Designing an antibody against cold shock protein CspA

How can an antibody cover exposed aromatic rings while also accommodating the charged groups around them? This site on CspA from Rhizobium meliloti presents a tryptophan and three phenylalanines on beta strands, bordered by lysines, small polar residues and a few acids. Every structure here is modeled, and every verdict on binding is a prediction from the computed interface, not a measurement.

Target sequence: MNSGTVKWFNSTKGFGFIQPDDGATDVFVHASAVERAGMRSLVEGQKVTYDIVRDTKSGKSSADNLRAA

Starting antibody Fv: VH: QVQLQQSGPRLVRPSQTLSLTCAISGDSINRKFGIWSWIRQSPSRGLEWLGRTIYYKDFYNDYAVSVKSRITVNPDTSRNQFTLQLNSVTPEDTALYYCARDKDADSDDGYIDLDYWGQGTLVTVSS VL: QSALTQPASVSGSPGQSITISCTGTSSYDIDYGSLNWYQQHPDKAPKVLLYEASKRPSGVSSRFSGSKSGNTASLTISGLQAEDQADYHCSSRGGPIYLVFGGGTKLTVL

In silico complex, binder last:
Amino acid sequence: MNSGTVKWFNSTKGFGFIQPDDGATDVFVHASAVERAGMRSLVEGQKVTYDIVRDTKSGKSSADNLRAA
Amino acid sequence: QVQLQQSGPRLVRPSQTLSLTCAISGDSINRKFGIWSWIRQSPSRGLEWLGRTIYYKDFYNDYAVSVKSRITVNPDTSRNQFTLQLNSVTPEDTALYYCARDKDADSDDGYIDLDYWGQGTLVTVSS
Amino acid sequence: QSALTQPASVSGSPGQSITISCTGTSSYDIDYGSLNWYQQHPDKAPKVLLYEASKRPSGVSSRFSGSKSGNTASLTISGLQAEDQADYHCSSRGGPIYLVFGGGTKLTVL
């Protein structure tokens, strides 16, 4: 289980980044993951738990299965 | 002044890969929060956003569901350009293709999507 | 997948005002924070007229204005001029899709 703080999220552009609590690299979050979690948006400073999902095509990771912490 | 210059072949055969390049002048592809998109236009579907590359410390790609299995957008910082690659094309992929810039999230002017466009490339998919 | 619905064509005479609608489907509500309007003359790329439903970029005439009600955004062009004859497109974020365009509206100035 991963936890972090929303660094910023732009609902108009449909993406943002989460700063992990463990100091690892910022994690990309797509608006579709926010929508799947039943959330309307994310706000700077919001605490979340999430899974890191790796796209095998690009090798890039993103947050999914978001929950309020 | 920002300019987007497109290049690439105008005729592609069915089942092949469509590949177009958008060269950027007056801005940098790796500008903080930079967003660079591909769009196409056809009489049957109108304007259709295809995908983008987003720069924030690294590049992240985002694709339209309708083409996600066939599309790749490749940023190239050394050439200050980005490419569209669309695999397994059919005649339904015949369209006028555009690249465009999105205004980034931290602009004082707000969020203006697709504020600069390339000149357009008409690509015909035909045997 | 959802689309934005626009009338296929509208017409008006010089000096009149006209309105072009952009309506979301039952599946998706319009996100007005991402709602843009584009003007496209023949053989040219689209040009942004309005962003965030009603804001004008620098250099766009105040004759162009935007409004919203329910699940419909509207572009109003006042004081119609011959050069306003063009295609007009709306776009918005469409659920999981970053950007969805309406079908476009051809404006004829008679």

H: and L: mark the antibody's heavy and light chains, and residues without a prefix belong to CspA. Numbering is sequential along each chain. Each mutant is made from and compared with the current lead, initially the starting antibody.

1. Problem: What does H:Y111D do in CDR-H3? Solution: It is predicted to be advantageous and becomes the current lead. The tyrosine lies against Asn10, Thr12 and Lys13, whereas the aspartate hydrogen-bonds to Asn10 and still touches Lys13. H:Asp102 also settles against that lysine. A small acid probably suits this polar, positively charged patch better than a bulky ring.

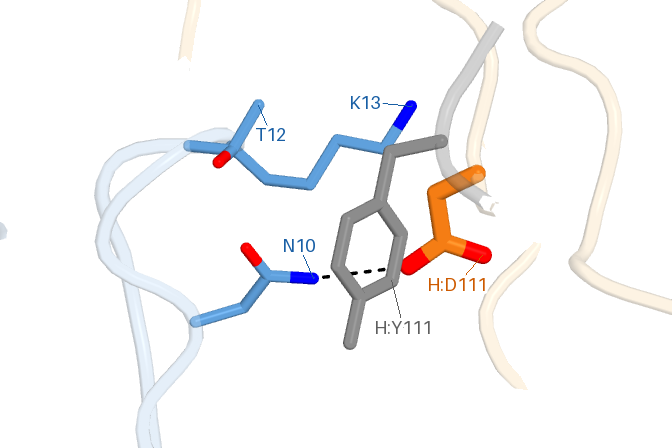
H:Y111D is shown with the old side chain in gray, the new one in orange, and target residues Asn10, Thr12 and Lys13 in blue. The close-ups each come from a single predicted structure, whose polar contacts are dashed; some don't hold up in repeat predictions, and the text doesn't count them.

2. Problem: How does H:F33Y + H:I35V + H:K57R + L:Y32K fare? Solution: It is predicted to be severely damaging. H:Tyr33 adds a hydrogen bond to Trp8, but the shorter H:Val35 no longer reaches Lys13, and H:Asp111 loses Asn10 and Lys13. L:Lys32 also brings a positive charge near Arg40. Either the looser packing or the repulsion could be responsible.

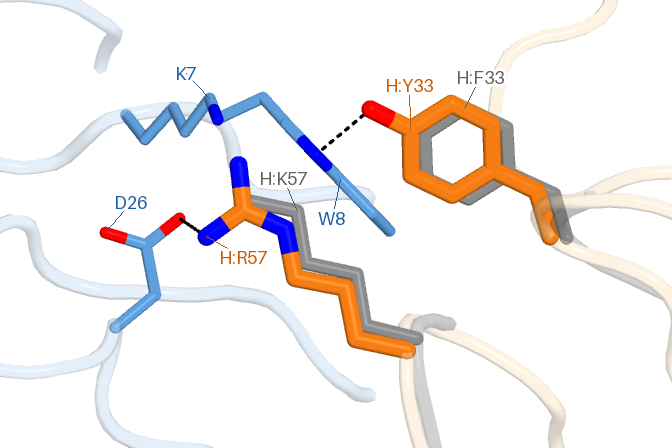
H:K57R and H:F33Y are shown with Lys7, Trp8 and Asp26.

3. Problem: What follows from H:Y56N in CDR-H2? Solution: The prediction is that it is severely damaging. Asparagine still touches Phe17 but drops the hydrogen bond to Lys7, and neighboring residues lose bonds to Asp26 and Lys60. The tyrosine's length and ring probably help seat the whole loop.

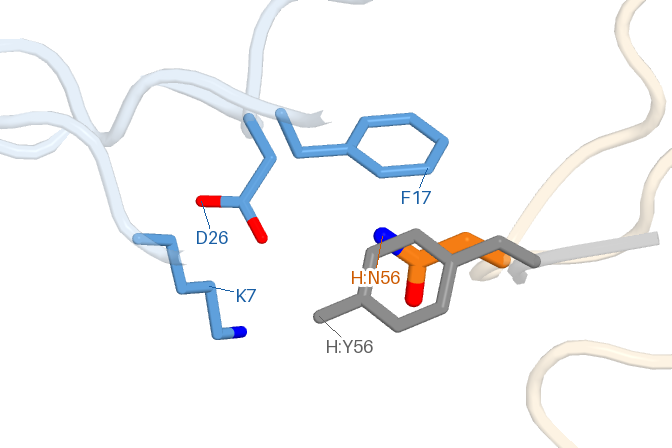
H:Y56N appears beside Lys7, Phe17 and Asp26.

4. Problem: What is the effect of H:F33Y + H:D102L + L:Y32K + L:P96R? Solution: This mutant is predicted to be damaging. L:Arg96 in CDR-L3 gains a salt bridge to Glu35, but Lys13 loses its bridges to H:Asp102 and H:Asp113 while gaining one to H:Asp111. Poorer charge pairing around Lys13 may outweigh the gains.

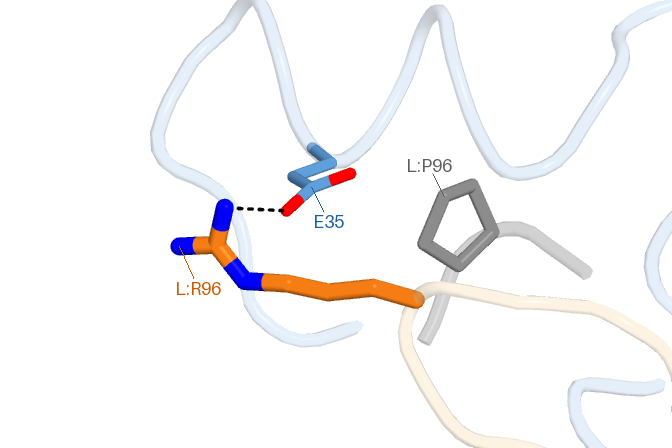
L:P96R is shown near Glu35, with the old binder laid onto the new pose.

5. Problem: How does H:F33Y + H:K57R + H:A105S + L:D29P compare? Solution: Predicted to be advantageous, it becomes the current lead. H:Tyr33 stays against Trp8, H:Arg57 keeps the salt bridge to Asp26, and the other two make no lasting contact. H:Arg52 now touches Phe15, but the contacts do not clearly explain the gain. Since mutant 2 shares the first two substitutions, its trouble more likely involves H:I35V or L:Y32K.

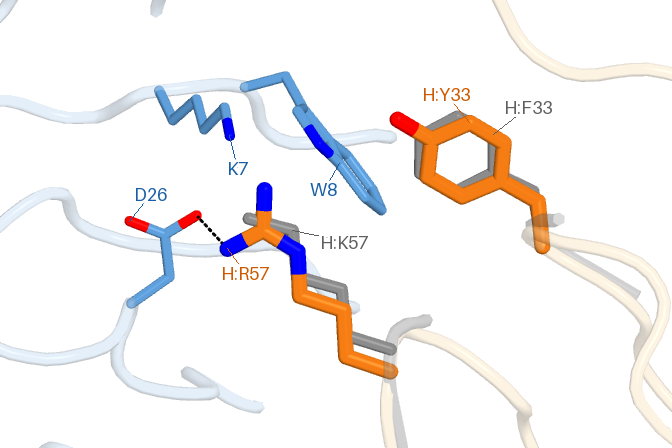
Lys7, Trp8 and Asp26 are drawn around H:K57R and H:F33Y.

6. Problem: What happens with H:K32Q + H:I35V + H:K103L? Solution: The set is predicted to be severely damaging. In CDR-H1, valine again keeps Phe15 but loses Lys13. H:Gln32 has no stable contact, and H:Leu103 only grazes Lys13. The recurrence suggests that isoleucine's extra carbon matters, although no mutant isolates it.

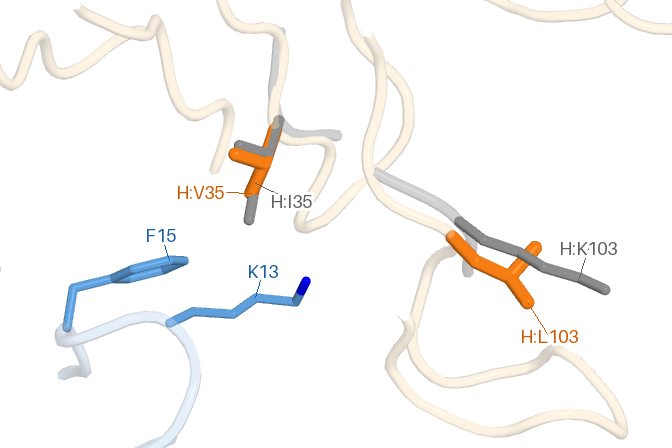
H:I35V and H:K103L are shown with Lys13 and Phe15.

7. Problem: Where does H:Y33I + H:Y56Q + H:R57Y + H:D113H leave the design? Solution: The combination is predicted to be damaging. H:Gln56 retains Phe17 but lacks the tyrosine's contact with Trp8 and its hydrogen bonds to Lys7 and Asp26. The salt bridges from H:Arg57 to Asp26 and from H:Asp113 to Lys13 also disappear. The histidine's new bond to the Thr12 backbone apparently cannot compensate.

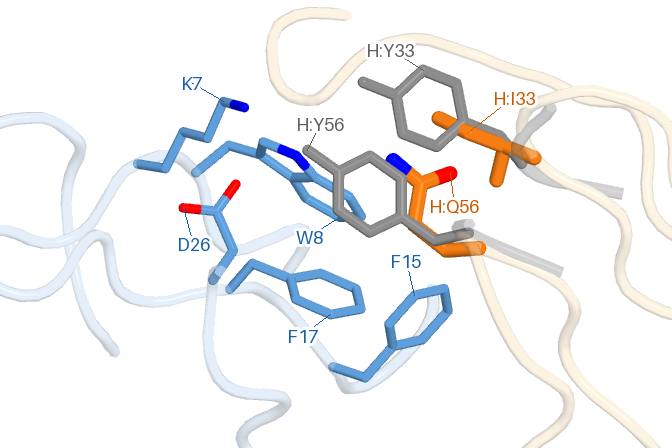
H:Y56Q and H:Y33I appear among Lys7, Trp8, Phe15, Phe17 and Asp26.

8. Problem: What does H:Y60I do in CDR-H2? Solution: It is predicted to be damaging. Isoleucine touches Phe17 and Phe28 as tyrosine does, but nearby H:Ile54 loses Phe28, H:Tyr56 loses Trp8, and H:Arg57 loses its bridge to Asp26. A flat ring may position this loop better than a branched chain.

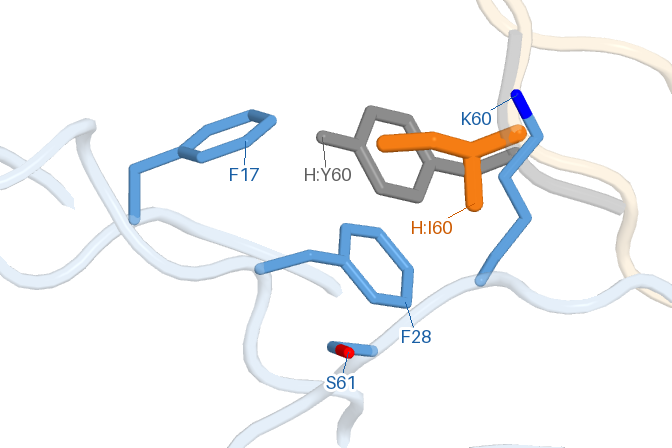
H:Y60I is shown with Phe17, Phe28, Lys60 and Ser61.

9. Problem: What comes of H:R52E + H:Y56F + H:F59W + L:Y98E? Solution: Together they are predicted to be severely damaging. In the current lead, H:Arg52 bonds to the Lys13 backbone, H:Tyr56 bonds to Lys7, the H:Phe59 backbone bonds to Lys60, and L:Tyr98 rests against Lys13. The mutant cannot be placed reliably on CspA, so its contacts offer no explanation.

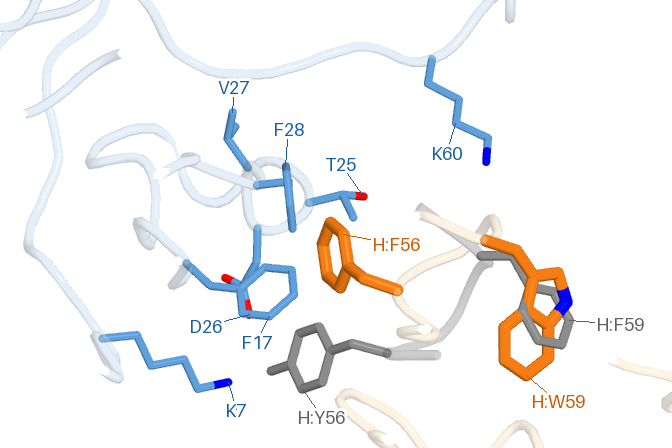
H:Y56F and H:F59W are drawn with residues including Lys7, Phe17, Phe28 and Lys60.

10. Problem: How does H:I112E in CDR-H3 turn out? Solution: This substitution is predicted to be damaging. Isoleucine only brushes Lys13, and glutamate finds no lasting partner. Some backbone bonds form elsewhere, but H:Asp102 packs less closely with Lys13 and light-chain contacts to Ser11 and Thr12 disappear. Another acid between H:Asp111 and H:Asp113 may unsettle the loop.

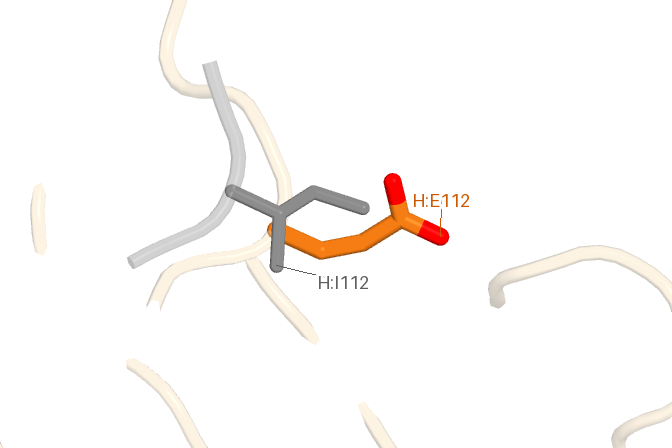
H:I112E is shown with no target residue near enough to draw.

11. Problem: What is the result of H:I35M + H:D58Y + H:D102Y? Solution: It is predicted to be severely damaging. The substitutions remove acids paired with Lys60 and Lys13 and replace the isoleucine that touches Lys13 and Phe15. These are plausible causes, but the modeled complex is too uncertain to distinguish them.

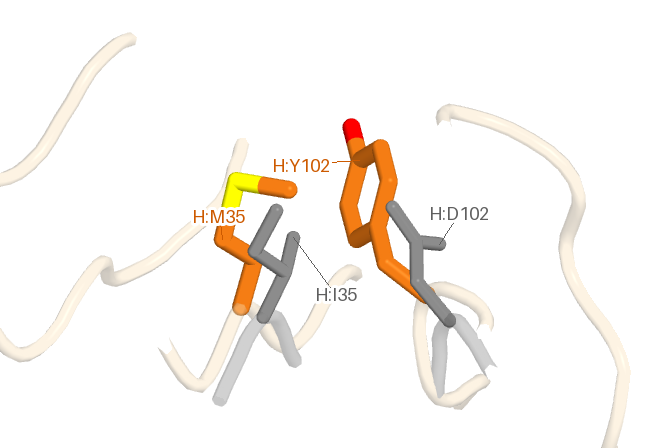
H:I35M and H:D102Y are shown with the old binder laid onto the new pose and no target residue within drawing range.

12. Problem: How does H:Y33V + H:D58M + L:P96S fare? Solution: It is predicted to be slightly advantageous and becomes the current lead. H:Val33 touches Phe15 as well as Trp8, H:Met58 trades the Lys60 salt bridge for packing, and L:Ser96 hydrogen-bonds to Glu35, which proline merely touches. The H:Ile112 backbone also bonds to Lys13. No single substitution can be credited with the small gain.

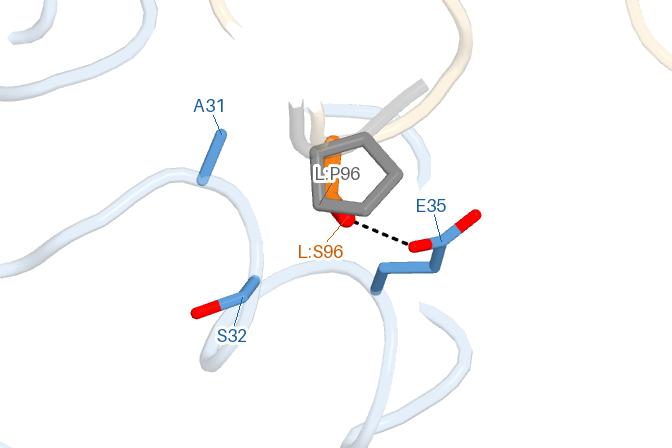
L:P96S appears beside Ala31, Ser32 and Glu35.

13. Problem: What does L:Y98D do in CDR-L3? Solution: The exchange is predicted to be severely damaging. Tyrosine lies against Lys13, while aspartate makes no stable contact, and L:Arg93 shifts its bonding from Ser11 to Thr12 and Lys13. Despite its complementary charge, aspartate is probably too short to replace the ring's packing.

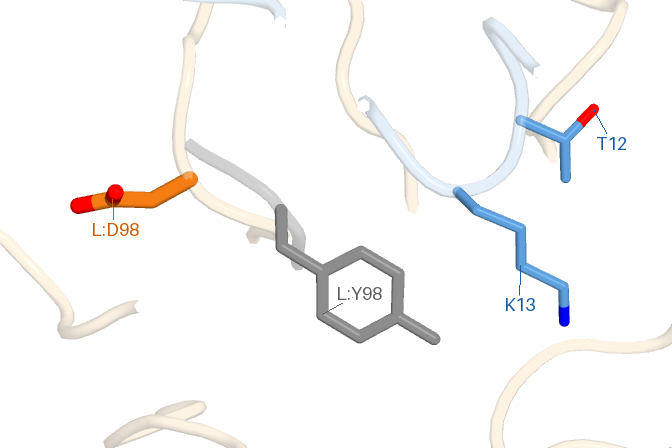
L:Y98D is shown with Thr12 and Lys13.

14. Problem: What follows from H:Y60W + L:S34H + L:S96K? Solution: This mutant is predicted to be severely damaging. Tryptophan adds contacts with Lys60 and Ser61, and histidine bonds to the backbone of Ser11 and Thr12. However, L:Lys96 exchanges Ser32 and Glu35 for Ala31 and Arg40, H:Ile54 loses Phe28, and backbone bonds to Thr12 and Lys57 disappear. The larger side chains may gain their contacts at the expense of overall fit.

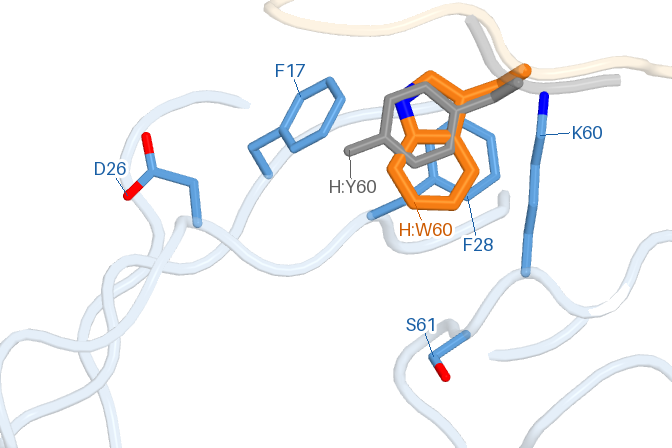
H:Y60W is drawn among Phe17, Asp26, Phe28, Lys60 and Ser61.

15. Problem: How does H:V33L + H:R57K + L:S34A + L:P57L compare? Solution: The prediction is that it is damaging. H:Leu33 keeps Trp8 but loses Phe15, H:Lys57 forms a bridge to Asp26, L:Ala34 still touches Thr12, and L:Leu57 has no stable contact. Lost packing, including that of H:Asp102 against Lys13, may contribute, but the contacts give no clear cause.

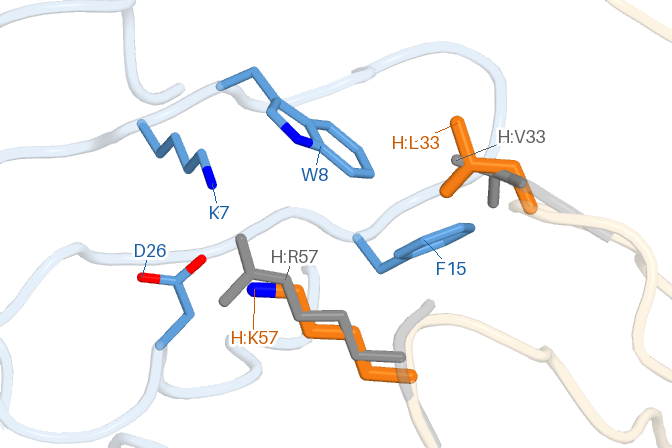
H:R57K and H:V33L are shown with Lys7, Trp8, Phe15 and Asp26.

16. Problem: What happens with H:I54V + H:Y56H + H:D111A + L:G33N? Solution: The set is predicted to be severely damaging. It alters both the residues covering the aromatic patch, H:Ile54 and H:Tyr56, and those bonding to Asn10 and Thr12, H:Asp111 and L:Gly33. No trustworthy arrangement of the complex emerges, so the cause remains open.

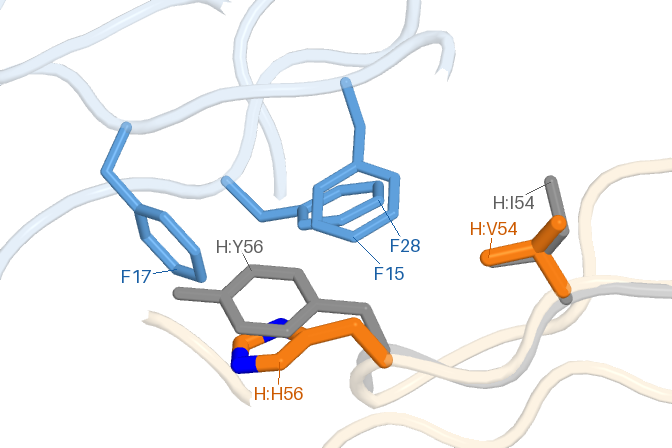
H:Y56H and H:I54V appear with Phe15, Phe17 and Phe28, the old binder being laid onto the new pose.

17. Problem: What is the effect of H:R57K + H:M58D + H:D111Y + L:S96G? Solution: It is predicted to be damaging. Salt bridges form to Asp26, Lys60 and Glu35, but H:Tyr111 lacks the hydrogen bond to Asn10, L:Gly96 lacks the one to Glu35, and backbone bonds to Lys13, Lys57 and Lys60 disappear. Undoing mutant 1 probably contributes.

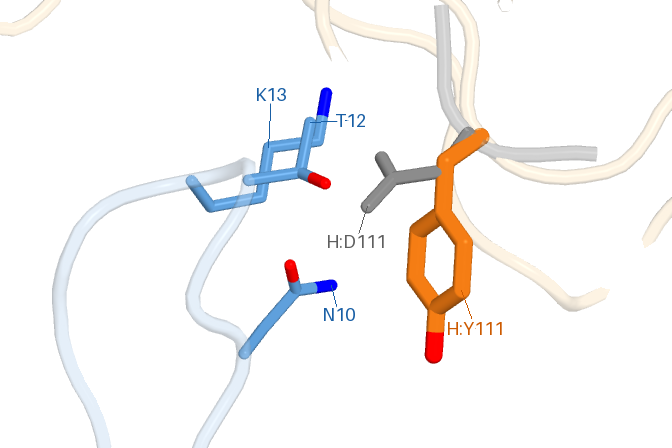
H:D111Y is shown beside Asn10, Thr12 and Lys13.

The best design overall is mutant 12, whose predicted binding is far better than the starting antibody's and whose interface is modeled with confidence. It carries H:F33V + H:K57R + H:D58M + H:A105S + H:Y111D + L:D29P + L:P96S.

Final sequence: VH: QVQLQQSGPRLVRPSQTLSLTCAISGDSINRKVGIWSWIRQSPSRGLEWLGRTIYYRMFYNDYAVSVKSRITVNPDTSRNQFTLQLNSVTPEDTALYYCARDKDSDSDDGDIDLDYWGQGTLVTVSS VL: QSALTQPASVSGSPGQSITISCTGTSSYPIDYGSLNWYQQHPDKAPKVLLYEASKRPSGVSSRFSGSKSGNTASLTISGLQAEDQADYHCSSRGGSIYLVFGGGTKLTVL

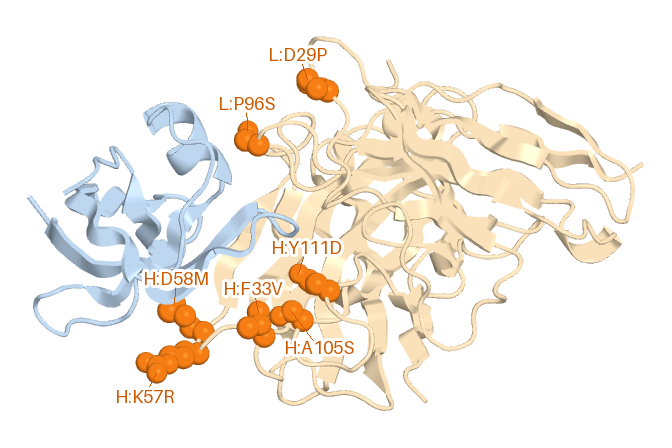
The final complex has the target in pale blue, the binder in pale orange, and side chains that differ from the start as orange spheres.

What does this target want from a binder? The predictions favor a hydrophobic cover over Trp8, Phe15, Phe17 and Phe28, made of branched side chains (H:Val33, H:Ile35 and H:Ile54) and aromatic rings (H:Tyr56 and H:Tyr60). Single substitutions support both tyrosines, especially H:Tyr56, which also hydrogen-bonds to Lys7.

Around Lys13, they favor both packing and charge pairing. H:Ile35 and L:Tyr98 lie against the lysine, H:Asp102 and H:Asp113 meet its charge, H:Arg52 bonds to its backbone, and H:Asp111 bonds to nearby Asn10. The evidence is most direct for H:Asp111 and L:Tyr98. At the edges, support for H:Met58 against Lys60 and the small, polar L:Ser96 beside Glu35 is weaker.

The predictions disfavor replacing H:Tyr56, H:Tyr60 or L:Tyr98, putting an acid in place of H:Ile112, and probably shortening H:Ile35. In these models, extra bulk or new salt bridges do not pay when existing packing and hydrogen bonds are lost along the way.